# Mutating a minibinder against CopZ

The target was the copper resistance protein CopZ from Paracoccus.

Target sequence: MGRALALVLLLLTGCREEQTQVVDPLPLTGAALQQVGPKAQVHLKGLEGAPLFFAQVRDAVAYSRHPDASHPVLAIWVSDMGATGATWEKPGAMNWIHAGAAHYVVGSSRRGGSGKPELVPFAQEAAARDFAAAQGGVVMDLVTIPDSAVDGAGE

Starting binder: SVEEEIEEILANAPKYREELLAFVEEQYEKADPSKKEALKFMLETIKNLPDEQFAVFVLFFLMQFGQ

In silico complex, binder last:
């Protein structure tokens, strides 16, 4: 049994209800699993091991700029869209990079599963520049992304 | 269906958690130093995520590798 499951995980390389809540953002849900584009995790101090999962990177960045005062942000991890095998439809579950270390394409033609413009993170600046050349947008560091790119005013 | 798959994982959460931890721990041991911090956070998430969120996380994980 355990050997077979381990083999399935390796071969899959292996190869993962609505919650009504006053606190935003919501945890990752079954509906959010089907949304395309890079994902994000926000880890809160005092709530270790129970991250807020975001189906959209833009929403995690917005959250980080207005966090719950009771629980400071400990760390933010985002999908490296330059990682081998990462696609818009399957962004990856192991290719997490520190949000502060990523290079973001802002304003590309790519939209997340919400239909809004999305921030596209890359571990390597060169990969971000290649993406921007192909899909439009401007490469930015996390701290320079304007609030207007993440505030929900997008179309 | 996604709901059926989540229910199956939830019903077997201890088994999935044990096996996923073993897999990610192996990846952590082999990983380039630049990747170890992210894997450490992933291990903490797998250890501590409540069963309902864990089942969703496992399904997300499996969907990235399957068709």
């Amino acid at each position: 049994m355990g050997r077979a499951l381990a083999l399935v995980l390796l071969l899959l390389t292996g190869c993962r209800e609505e919650q009504t809540q006053v606190v935003d953002p919501l945890p990752l849900t079954g509906a959010a699993l089907q949304q395309v584009g890079p994902k994000a995790q926000v880890h809160l101090k005092g709530l270790e091991g129970a991250p807020l999962f975001f189906a959209q990177v833009r929403d995690a960045v917005a959250y980080s700029r207005h966090p719950d005062a009771s629980h400071p942000v400990l760390a933010i991890w985002v999908s490296d869209m330059g990682a081998t095998g990462a696609t818009w439809e399957k962004p990856g579950a192991m290719n997490w990079i520190h949000a502060g270390a990523a290079h973001y394409v802002v304003g590309s033609s790519r939209r997340g599963g919400s239909g809004k413009p999305e921030l596209v993170p890359f571990a390597q600046e060169a990969a971000a520049r290649d993406f921007a050349a192909a899909q439009g947008g401007v490469v930015m560091d996390l701290v320079t992304i304007p609030d207007s790119a993440v505030d929900g005013a997008g179309e | 269906s996604v709901e059926e798959e989540i229910e199956e994982i939830l019903a077997n959460a201890p088994k999935y958690r044990e096996e996923l931890l073993a897999f990610v721990e192996e990846q952590y041991e082999k990983a380039d130093p630049s990747k170890k911090e992210a894997l450490k956070f992933m291990l903490e998430t797998i250890k501590n995520l409540p069963d309902e969120q864990f089942a969703v996380f496992v399904l997300f994980f499996l969907m990235q590798f399957g068709q």

All structures and binding effects described here were computed, not measured.

## 1. M63F + F65Y

In the binder's third helix, Met63 grazed the target's Leu33 and Lys90, while Phe65 rested on its Met94. The pair was predicted to be severely damaging. No reliable binding arrangement emerged; added bulk may have been responsible, but neither mutation could be singled out.

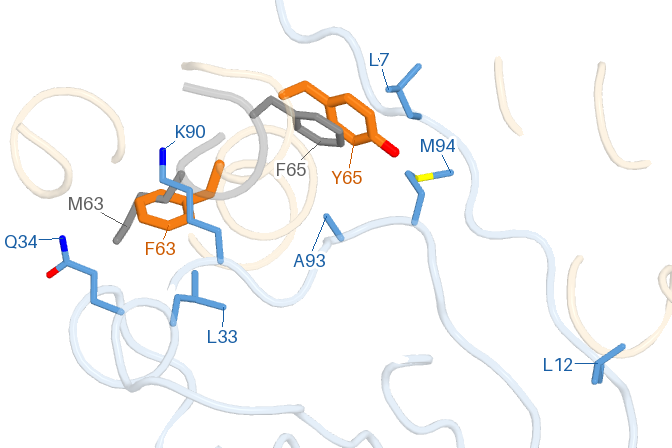
M63F + F65Y near target Leu33, Lys90 and Met94, with old side chains gray, new ones orange and target residues blue. These views use one predicted model apiece and draw its polar contacts as dashes; a bond that most other predictions lack is treated as absent in the text.

## 2. A38S

Ala38, in the binder's second helix, lay against target Trp77 and Trp96. Serine was predicted to be advantageous, and this design became the baseline. Ser38 touched only Trp77 and made no hydrogen bond to the target, so the contacts left the gain unexplained.

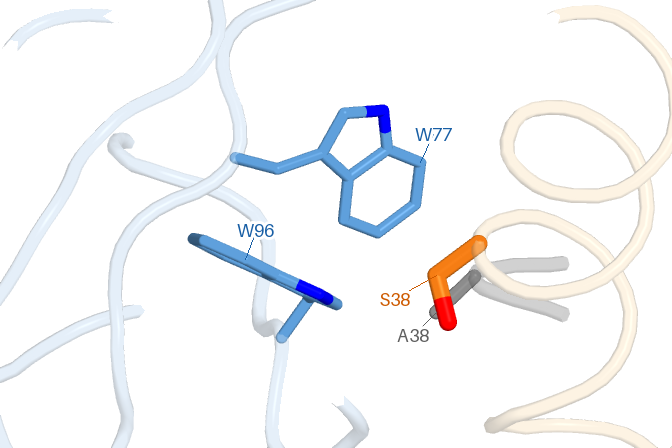
A38S beside target Trp77 and Trp96.

## 3. F41Y

One turn along, binder Phe41 packed against target His43, Leu74, Ala75 and Trp77. Tyrosine was predicted to be highly damaging, and the binder could no longer be placed with confidence. Perhaps this largely nonpolar site could not accommodate a hydroxyl on the tip of a rigid ring.

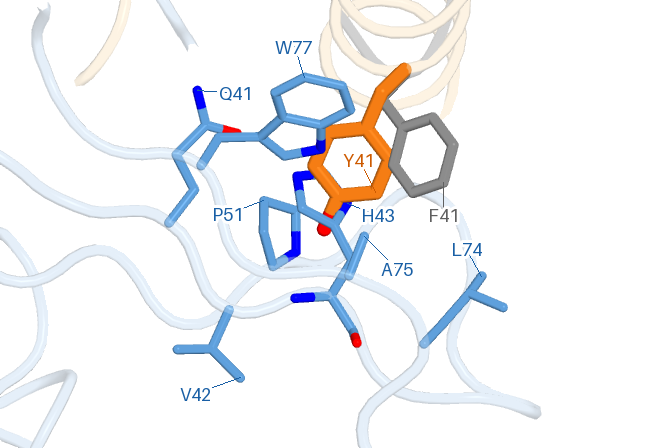
F41Y, laid onto the earlier pose, near target His43, Leu74, Ala75 and Trp77.

## 4. F61L

From the third helix, binder Phe61 covered the target's loop residues Ala93 and Met94. The prediction for leucine was damaging. Leu61 reached only Ala93, the binder shifted, and its Phe60 lost Ala93. The ring had probably supplied the reach and flat surface needed to meet Met94.

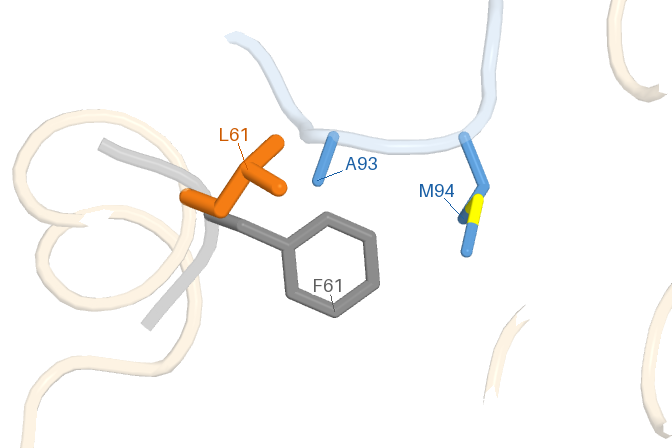
F61L beside target Ala93 and Met94.

## 5. F60W

The neighboring binder residue, Phe60, touched target Leu33, Lys39, Phe53 and Ala93. Tryptophan was predicted to be advantageous and joined Ser38 in the baseline. In a shifted pose, Trp60 gave up Phe53, kept the other partners and added Gly92 and Trp96. The larger indole seemed to fill the space between the target's helix and loop more completely.

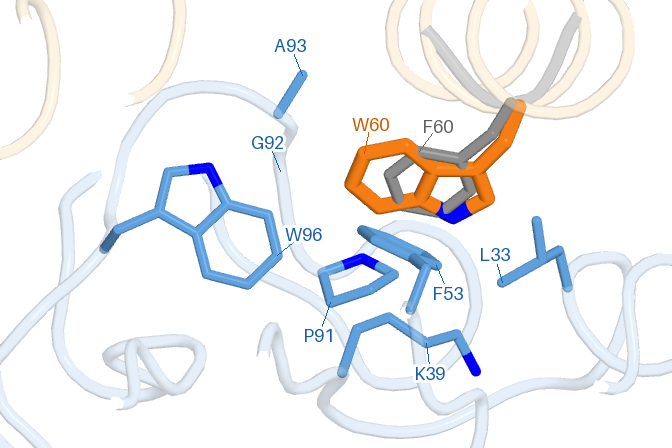
F60W, with the old binder laid onto the new pose, among target Leu33, Lys39, Phe53, Gly92, Ala93 and Trp96.

## 6. E5L + E37K

Glu5, in the binder's first helix, had no consistent partner, whereas Glu37 in the second lay on target Trp77 and hydrogen-bonded to target His98. Together the mutations were predicted to be damaging. Binder Leu5 and Phe23 picked up target Leu11 and Met1, respectively, while Lys37 kept Trp77 but lost the hydrogen bond. Removing that acceptor was a plausible cause, though it was not tested alone.

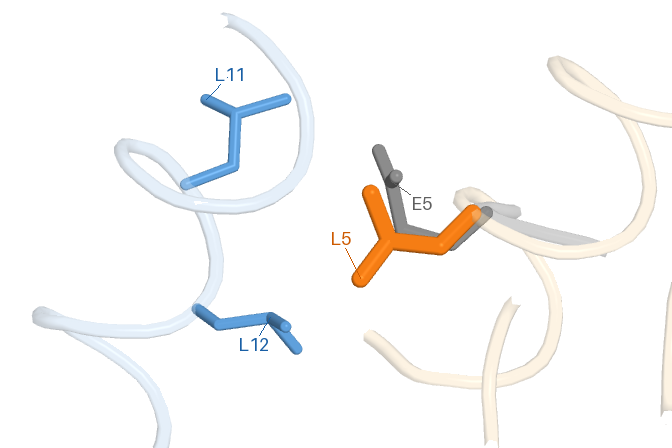
E5L near target Leu11 and Leu12, with the old binder laid onto the new pose.

## 7. E52V + F65L

At opposite ends of the binder's third helix, Glu52 made no lasting contact and Phe65 just brushed target Ala93. This combination was predicted to be damaging. Neither new side chain engaged the target steadily, and so small a change in contacts did not account for the loss.

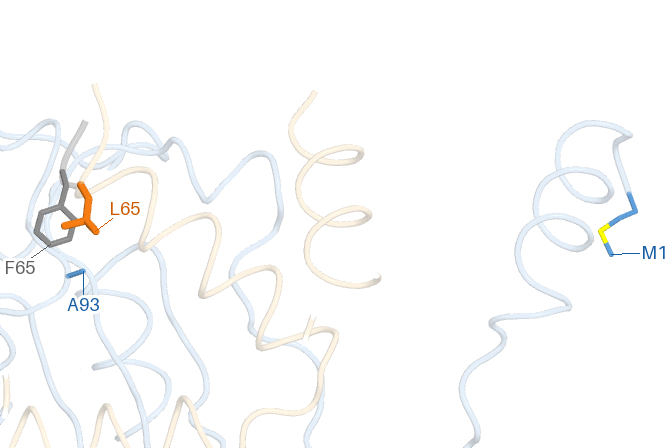
F65L near target Met1 and Ala93.

## 8. L49F

Binder Leu49, in the loop between the second and third helices, packed on target Ala50 and shared a backbone hydrogen bond with target Gly49. Phenylalanine was damaging in the prediction. It added target Pro51, and binder Met42 gained target Trp96, but the pose moved and both the backbone bond and the bond from binder Glu37 to target His98 disappeared. Fitting the ring apparently cost more than the extra packing returned.

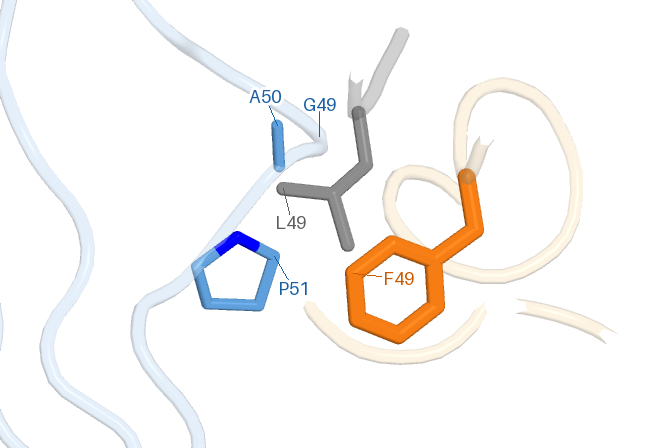
L49F against target Gly49, Ala50 and Pro51.

## 9. F61I

Binder Phe61 still lay across target Ala93 and Met94. Swapping in isoleucine was predicted to be damaging. Like leucine, it held only Ala93 in a shifted pose, and binder Leu39 also lost Met94. Hydrophobicity alone did not seem enough to replace the ring.

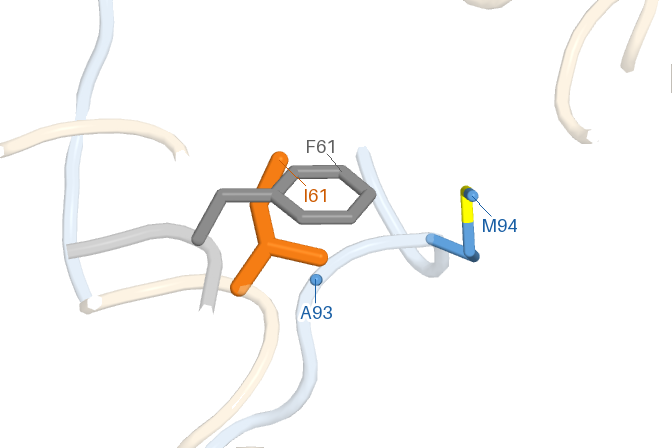
F61I beside target Ala93 and Met94.

## 10. F41L + E44D

In the binder's second helix, Phe41 sat against target His43, Leu74, Ala75 and Trp77, and Glu44 skimmed target Gly49. The double mutation was predicted to be strongly damaging. The binder moved, and Leu41 retained only His43 and Trp77, while Asp44 still skimmed Gly49. A short, branched leucine may have underfilled the site, although the aspartate could have contributed.

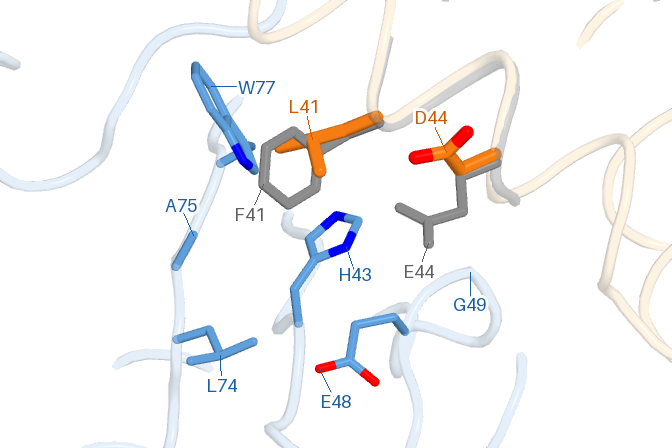
F41L + E44D near target His43, Gly49, Leu74, Ala75 and Trp77.

## 11. F61Y

This mutation added a hydroxyl to binder Phe61, the ring over target Ala93 and Met94. It was predicted to be severely damaging, with no dependable pose. Together with leucine and isoleucine, this suggested that the site needed a flat ring but could not take a longer, polar tip.

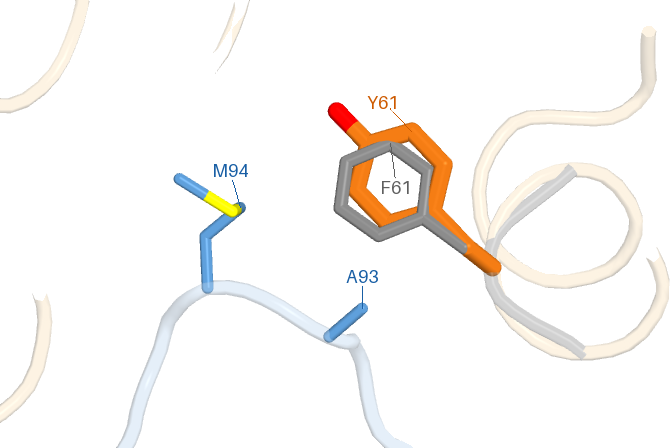
F61Y near target Ala93 and Met94.

## 12. S1I

Ser1, at the binder's amino terminus, had no regular contact with the target. Isoleucine there was predicted to be damaging. It found no partner either, and binder Phe57 lost its packing on target Phe53. The contacts did not reveal how the terminus caused this.

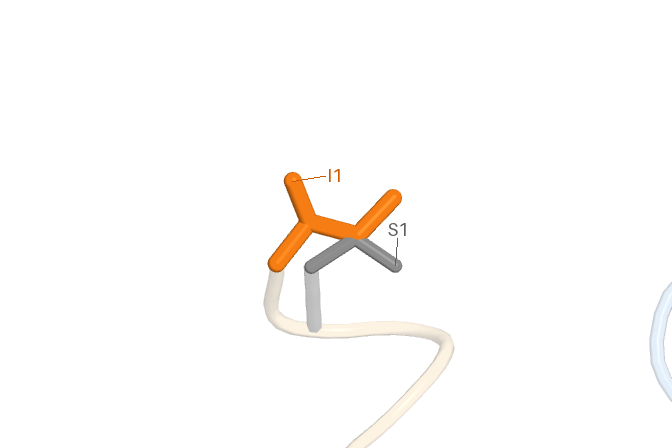
S1I, with the old binder laid onto the new pose and no target residue close enough to draw.

## 13. F41M + T45V

Binder Phe41 contacted target His43, Leu74, Ala75 and Trp77, and one turn away Thr45 touched target Pro51. The pair was predicted to be highly advantageous and was carried into the baseline.

The binder settled into a new pose. Its Met41 kept His43 and Trp77 but traded Leu74 and Ala75 for the target's Gln41 and Trp96, while Val45 packed on both Pro51 and Phe53. Binder Ser38 and Met42 also gained Trp96, and Glu37 now packed against target His98. Long, flexible methionine may have followed this surface as tyrosine and leucine could not, and valine offered the nonpolar patch a methyl in place of threonine's hydroxyl. The credit belonged to the pair, since neither was tried alone.

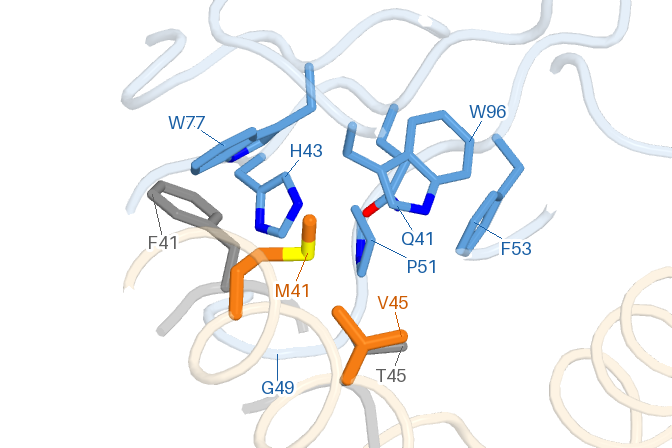
F41M + T45V among target Gln41, His43, Pro51, Phe53, Trp77 and Trp96.

## 14. F65E

Near the binder's carboxyl terminus, Phe65 only lightly touched target Ala93 and Met94. Glutamate was predicted to be tolerated, with no real change, and the baseline stood. Glu65 packed on both residues and hydrogen-bonded to the Ala93 backbone, while binder Val45 lost target Phe53. These effects may have cancelled, and a ring seemed dispensable at this edge.

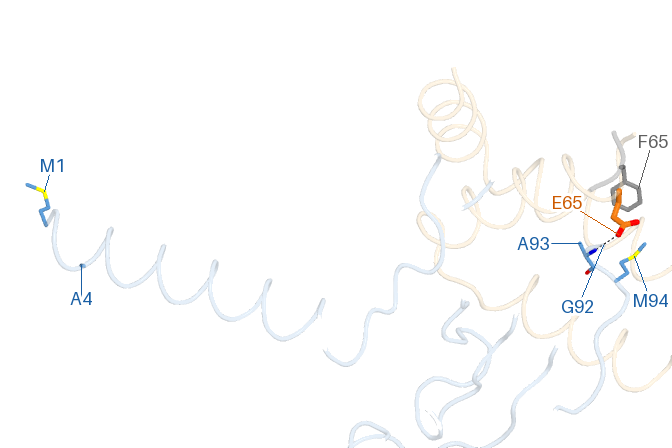
F65E beside target Ala93 and Met94.

## 15. V56A + M63Q

Along the binder's third helix, Val56 touched target Thr29 and Leu33, and Met63 also rested on Leu33. The prediction was neutral: the pair was tolerated but not kept. Both positions lost their packing on Leu33, and Ala56 touched target Leu28 and Thr29. Gln63 hydrogen-bonded to target Gln34 and, through a backbone bond, Lys90, while binder Trp60 bonded to the Leu33 backbone. Polar contacts apparently just offset the lost packing.

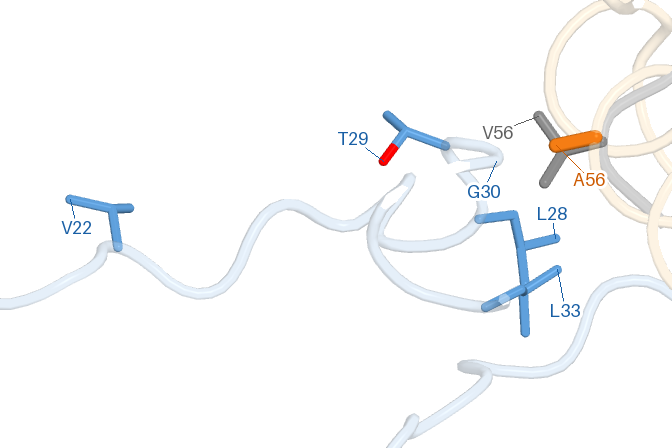
V56A near target Leu28, Thr29 and Leu33.

## 16. N12E + M63Q

Asn12, in the binder's first helix, had no steady partner, and Met63 lay on target Leu33. These mutations were predicted to be tolerated, leaving the baseline unchanged. Glu12 found no partner, while Gln63 exchanged Leu33 for packing and a hydrogen bond with target Gln34. Again this looked like an even trade.

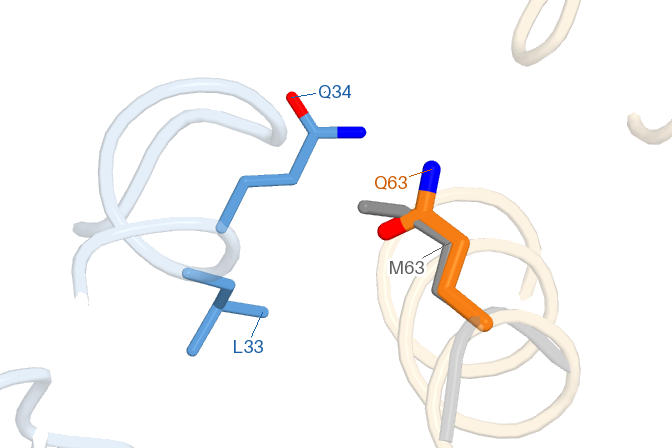
M63Q beside target Leu33 and Gln34.

## What the predictions favored

Design 13 was the best overall, carrying A38S + F41M + T45V + F60W. It was predicted to bind far better than the starting design, with a confidently modelled interface.

Final binder: SVEEEIEEILANAPKYREELLAFVEEQYEKADPSKKESLKMMLEVIKNLPDEQFAVFVLWFLMQFGQ

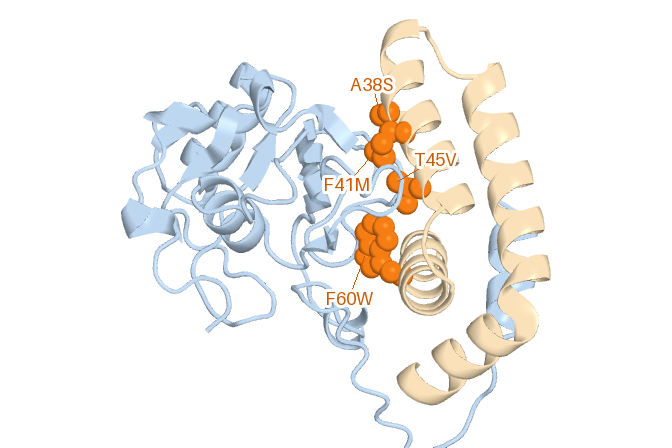
The final complex, with the target pale blue, the binder pale orange and side chains that differ from the start as orange spheres.

The predictions favored a mostly nonpolar interface carried by the binder's second and third helices. On the second, they preferred flexible Met41 against target Trp77 and Trp96, paired with Val45 on target Pro51 and Phe53. Small Ser38 and Met42 added to that packing, and Glu37 supplied a hydrogen bond to target His98. On the third, they favored a large indole at 60, spanning target Leu33 to Trp96, and a plain phenylalanine at 61 over target Ala93 and Met94. Binder positions 63 and 65 accepted polar side chains without a net gain.

The predictions argued against tyrosine at binder position 41 or 61, branched aliphatic residues at 61, phenylalanine at 49 and isoleucine at 1. Leucine at 41 and lysine at 37 were also suspect, though each was tested only alongside another mutation.